Editing a nanobody against a cyanobacterial acyl carrier protein

A tryptophan set in a helix, next to small alanine and serine side chains, is the most distinctive residue of this site on an acyl carrier protein from Cyanophyceae. All structures and changes in binding described here were predicted, not measured.

Target sequence: MPIIDSVSNTSVSSTDNGHIAPPQEPITAATIQAWLVSYLAEMLEIEPDEVDITLDFNDYGLDSSAAVGITGDLEEWLKQELAPTLLYDYPSVESLAQHLANELKGEA

Starting nanobody: EVQLLESGGGEVQPGGSLRLSCAASGSSSRISVDSWYRQAPGKQREWVSTIGINGGTDYAESVKGRFTISRDNAKNTLYLQMSSLRAEDTAVYYCARLEFGRGGYGGETEYWGQGTLVTVKP

In silico complex, binder last:
Amino acid sequence: MPIIDSVSNTSVSSTDNGHIAPPQEPITAATIQAWLVSYLAEMLEIEPDEVDITLDFNDYGLDSSAAVGITGDLEEWLKQELAPTLLYDYPSVESLAQHLANELKGEA
Amino acid sequence: EVQLLESGGGEVQPGGSLRLSCAASGSSSRISVDSWYRQAPGKQREWVSTIGINGGTDYAESVKGRFTISRDNAKNTLYLQMSSLRAEDTAVYYCARLEFGRGGYGGETEYWGQGTLVTVKP
Repeated sequence: MPIIDSVSNTSVSSTDNGHIAPPQEPITAATIQAWLVSYLAEMLEIEPDEVDITLDFNDYGLDSSAAVGITGDLEEWLKQELAPTLLYDYPSVESLAQHLANELKGEA
Repeated sequence: EVQLLESGGGEVQPGGSLRLSCAASGSSSRISVDSWYRQAPGKQREWVSTIGINGGTDYAESVKGRFTISRDNAKNTLYLQMSSLRAEDTAVYYCARLEFGRGGYGGETEYWGQGTLVTVKP
């Protein structure tokens, strides 16, 4: 088990070198994809370029506990409630990122 | 640390074209995405386009079909090819790089260029 499961959810500071609060920054599919790749690389202890964005999450060997964890962390990052079936309905990095980007555009 | 420098702005007639460049210097092993934003006088900064780590692209509806984002990884340079320019495209254009911490818990770090002005004369 990764020891980091018990670590604080506190985010590291972001740096905006030009402005304090840009208000209209939509989260794109590419941004969500990058978050997911970074998340999976850490969880699987592999390099980010080894993450296959077309591979189903089940083929990584992720169990339901891991899926719930990813969904919860994704909800926190996006500041949005997500369906509990999300990773089942959109079972790859590529499909999930595109779906979420479409949802965020529609709800903006 | 990463430093971003935009170039290629200038004055252009409606219907004209420009290519913006954003040279990145410094290095990082983190995953990142690169984007263009713009800010017209008196308006909020708005997202224009993003290119991801595998080359996937996305565009704001207002620029789809007219603007093309691309990246030359060997030169560490981001491009925005703008065509069919309109008066409403007049703005300062900024490139941005968003780097991600490990496992999503590290948060993300934003790097911004200083901007390059594009003026589409009426």

Numbering is sequential along each chain and follows no antibody scheme. At the start, the binder's CDR3 loop laid F100 against that tryptophan, W35, and against target T31, A34 and W77. Binder I31 in CDR1 met target A34, V37 and P48, while binder D58 and R102 formed salt bridges with target K105 and E42, respectively.

1. Y111V, in CDR3, was predicted to be neutral. The binder shifted, but neither tyrosine nor valine held a steady contact with the target, which suggests that the ring had contributed little. The starting design remained the running best.

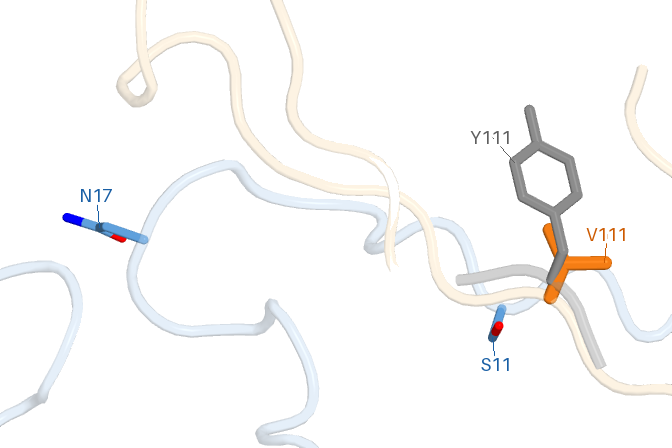
Binder edit Y111V near target S11 and N17, with the old side chain gray, the new one orange and target residues blue. Each close-up shows one of several predicted models, with close polar atoms joined by dashes; some don't hold up in repeat predictions, and the text doesn't count them.

2. E108G, in CDR3, improved the modelled interface and was carried forward. The glutamate's hydrogen bond to target W77 went, and glycine only grazed that residue and target H19, I20 and A21. The binder resettled, bringing its Y105 onto target Y39 and its E110 into a hydrogen bond with target Q24, so the benefit may have been indirect.

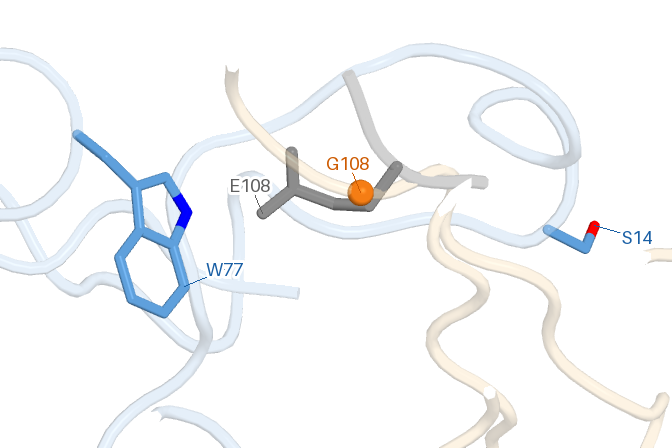
Binder edit E108G with target S14 and W77.

3. R30W in CDR1 and F100Y in CDR3 together underperformed in silico and were dropped. The new tryptophan lay against target A41, E42 and P48, where arginine had held no steady contact. Tyrosine kept the phenylalanine's packing with target A34, W35 and S38 but lost W77, and binder E110 left target Q24. This mutant could not separate the two effects.

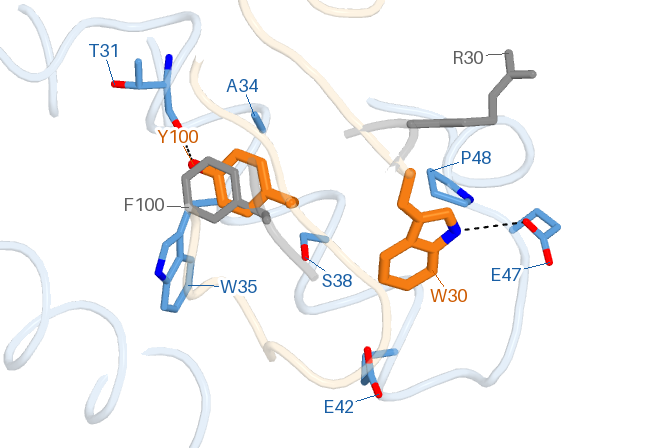
Binder edits R30W and F100Y with target A34, W35, S38, E42 and P48.

4. D58E, in CDR2, was predicted to be beneficial and joined the running best. Aspartate had paired with target K105. Glutamate, one methylene longer, instead rested against target T28 and A29 and hydrogen-bonded to the backbone of A29 and A30. Backbone NH groups at the start of a helix are good partners for a carboxylate, and the extra reach plausibly made them accessible.

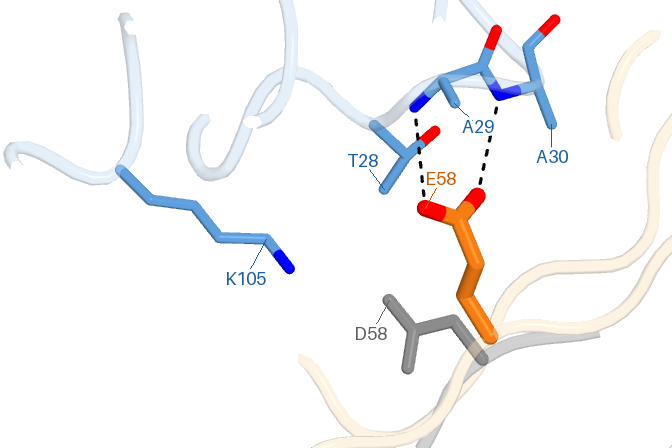
Binder edit D58E with target T28, A29, A30 and K105.

5. With T109S, in CDR3, the modelled interface deteriorated sharply, and the edit was discarded. Threonine had touched target G18, whereas serine, a methyl group smaller, found no lasting partner. The binder moved, and its E58 lost the hydrogen bond to target A30, so a small edit may have disturbed a distant anchor.

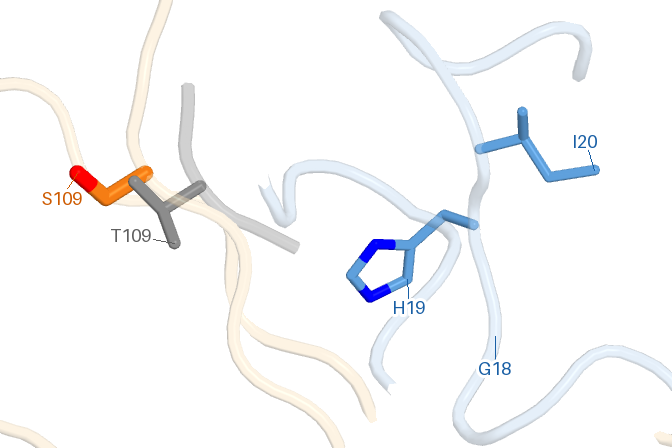
Binder edit T109S with target G18, H19 and I20.

6. The framework edit T50I was predicted to be neutral and was not kept. Isoleucine settled against target T28 and A30, which threonine had only brushed. However, binder E58 lost its packing with target A29, and binder E110 its backbone hydrogen bond with target G18, perhaps cancelling the gain.

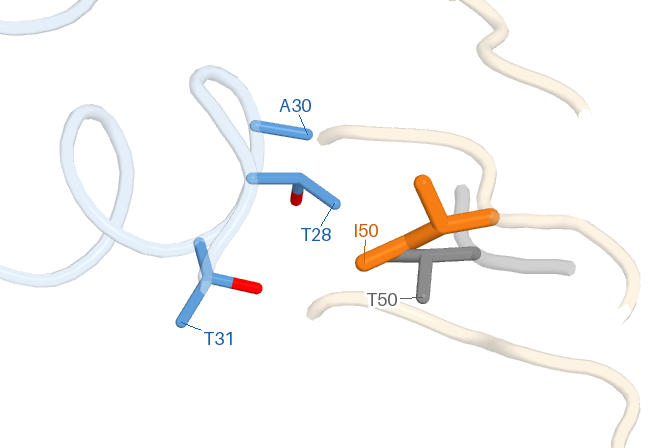
Binder edit T50I with target T28, A30 and T31.

7. The mutant combining E58N in CDR2 with G106I in CDR3 was predicted to bind far worse and was rejected. Glutamate had held the backbone of target A29 and A30, and the glycine backbone had hydrogen-bonded to target W35 and W77. The mutant could not be placed reliably on the target. Asparagine's shorter, uncharged side chain, isoleucine's bulk, or both could have been responsible.

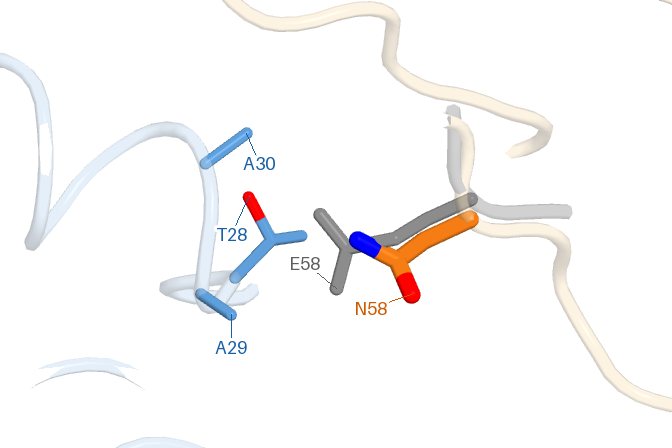
Binder edit E58N with target T28, A29 and A30.

8. T109Y, in CDR3, performed about as well in silico as the running best, which stayed in place. Tyrosine traded the threonine's contact with target G18 for one with T15. Serine had also lost G18, so that loss alone seems not to explain its result. Having some purchase on this stretch of the target may have mattered more.

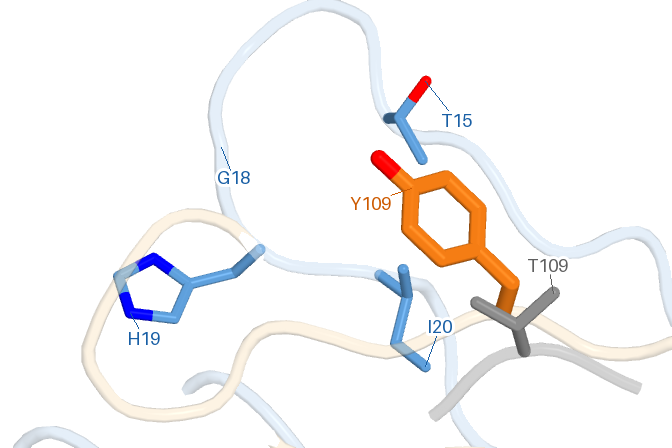
Binder edit T109Y with target T15, G18, H19 and I20.

9. I31F, in CDR1, was predicted to be strongly deleterious and was set aside. Isoleucine had fitted among target A34, S38 and P48, but phenylalanine yielded no trustworthy arrangement of the complex. The rigid ring may have been too large for that space.

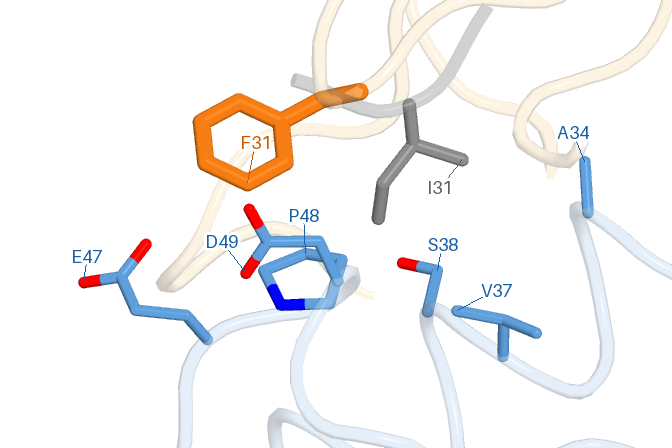
Binder edit I31F with target A34, V37, S38 and P48.

10. G104L, in CDR3, left predicted binding about the same and was not adopted. The glycine backbone had hydrogen-bonded to target S38, while leucine merely skimmed target W35 and E42. That bond appeared dispensable, and the added hydrophobic surface seemed to find little to cover.

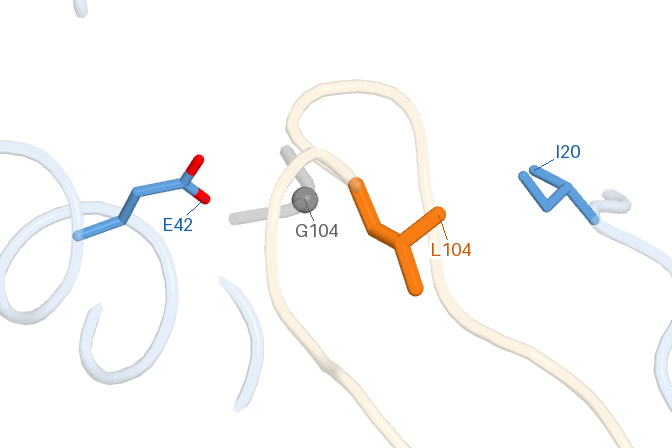
Binder edit G104L with target I20 and E42.

11. F100M, in CDR3, underperformed heavily in silico, so phenylalanine stayed. Methionine still reached target A34, W35 and W77 but lost S38. The binder shifted, and its V33 and W47 came away from target T31 and P26, respectively. A flexible chain may have braced the interface less well than a flat ring.

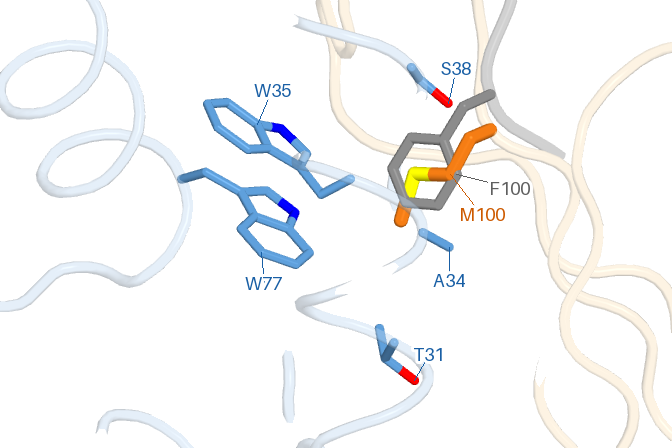
Binder edit F100M with target T31, A34, W35, S38 and W77.

12. The CDR1 mutant I31S was predicted to bind much worse and was dropped. Isoleucine had nestled against target A34, S38 and P48, whereas serine left the binder's placement uncertain. Since both a small polar residue and a large aromatic one fared poorly, the position probably needed a medium-sized hydrophobic side chain.

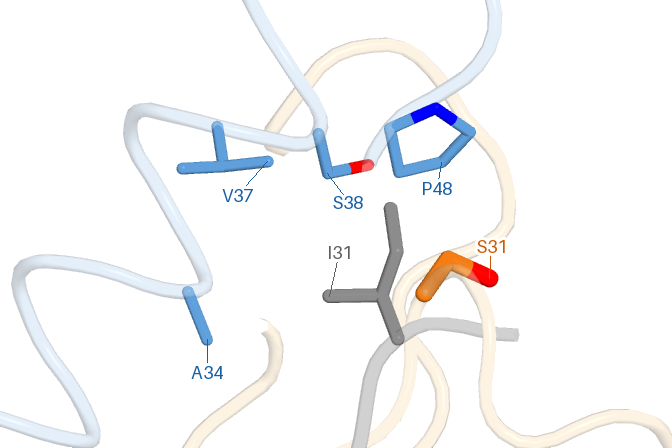
Binder edit I31S with target A34, V37, S38 and P48.

13. With G101R and G108R, both in CDR3, the modelled interface deteriorated, and neither was kept. Binder position 101 lost its backbone hydrogen bond to target S38, and its arginine only brushed S38 and E42. Binder R108 lay against target W77, which binder F100 left. Despite the acidic residues at this site, neither arginine formed a salt bridge that might have offset the losses.

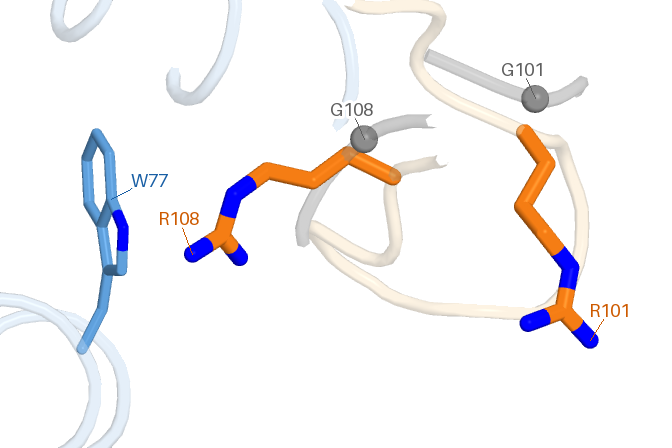
Binder edits G101R and G108R with target W77.

14. Y105F, in CDR3, was predicted to be neutral, leaving the running best unchanged. In that design the tyrosine made only glancing contact with target W35, and phenylalanine did likewise with target E42. The hydroxyl apparently added little in this setting.

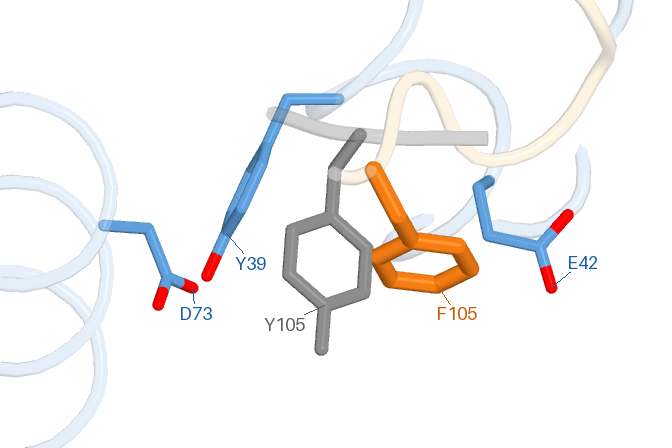
Binder edit Y105F with target Y39, E42 and D73.

15. F100Y, this time alone, was predicted to be highly deleterious and was discarded. The CDR3 phenylalanine had sat against target A34, W35, S38 and W77, and tyrosine gave no dependable model of the complex. Burying a hydroxyl there may have been costly. The milder loss in mutant 3 came alongside R30W and before D58E, so the two results are not directly comparable.

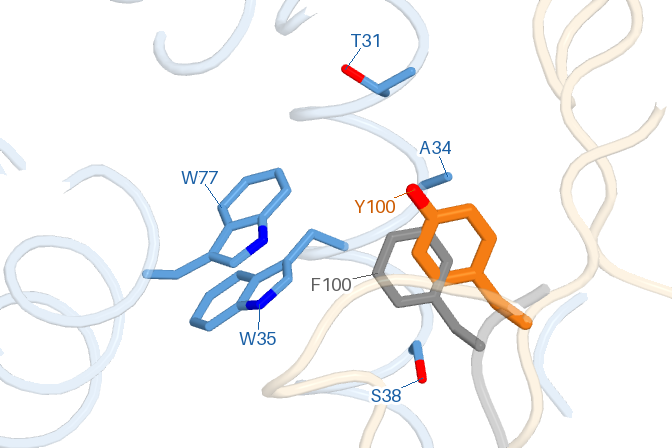
Binder edit F100Y with target T31, A34, W35, S38 and W77.

16. G101I and G108L, both in CDR3, outperformed the running best in silico and were kept. Isoleucine gave up the glycine's backbone hydrogen bond to target S38 and scarcely touched that residue. Leucine lay against target A34 and W35, where glycine had only grazed target H19, I20 and A21. The binder shifted, bringing its L98 onto target T31 and its F100 onto target V37. Added hydrophobic cover on the helix is a plausible reason, though neither edit was tested alone.

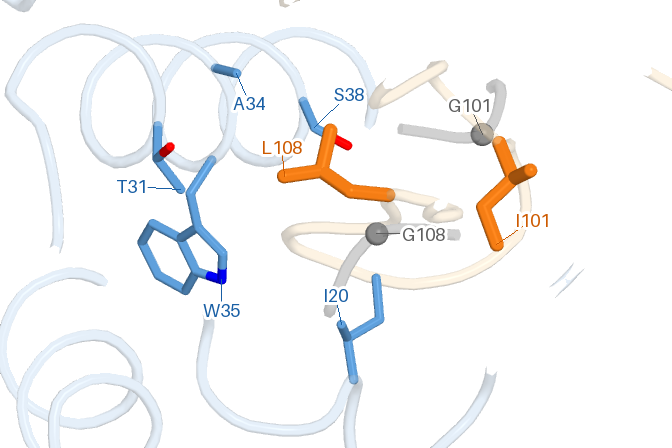
Binder edits G101I and G108L with target I20, T31, A34, W35 and S38.

Mutant 16 was the best overall, differing from the start by D58E, G101I and E108L, the last reached by way of glycine. It was predicted to bind far better than the starting design, although its interface was modelled with only moderate confidence.

Final nanobody: EVQLLESGGGEVQPGGSLRLSCAASGSSSRISVDSWYRQAPGKQREWVSTIGINGGTEYAESVKGRFTISRDNAKNTLYLQMSSLRAEDTAVYYCARLEFIRGGYGGLTEYWGQGTLVTVKP

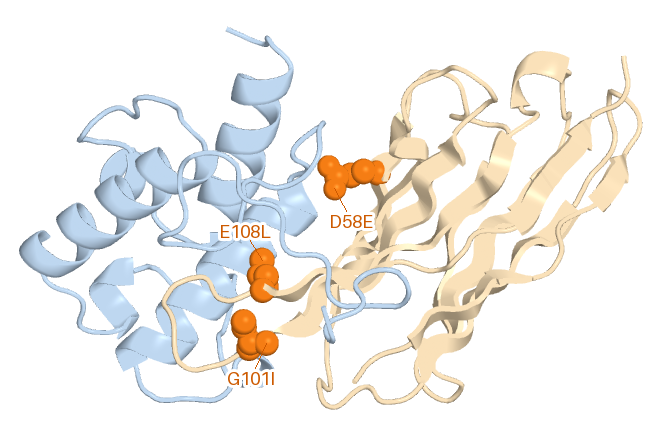
The whole final complex, with the target pale blue, the binder pale orange and side chains that differ from the start as orange spheres.

Taken together, the predictions favored well-fitted hydrophobic side chains over target A34, W35, V37 and P48. On the binder, that meant phenylalanine at 100, isoleucine at 31, and leucine at 108 in combination with isoleucine at 101. They also favored glutamate at binder position 58, reaching the backbone of target A29 and A30. Around this core, binder R102 paired with target E42 and E47, and binder R30 with target D49, though neither arginine's role was isolated.

The predictions argued against methionine or tyrosine at binder position 100, phenylalanine or serine at 31, serine at 109, paired arginines at 101 and 108, and E58N combined with G106I. Even a single hydroxyl or methyl group could carry a large predicted cost, so chemical similarity alone did not make an edit safe.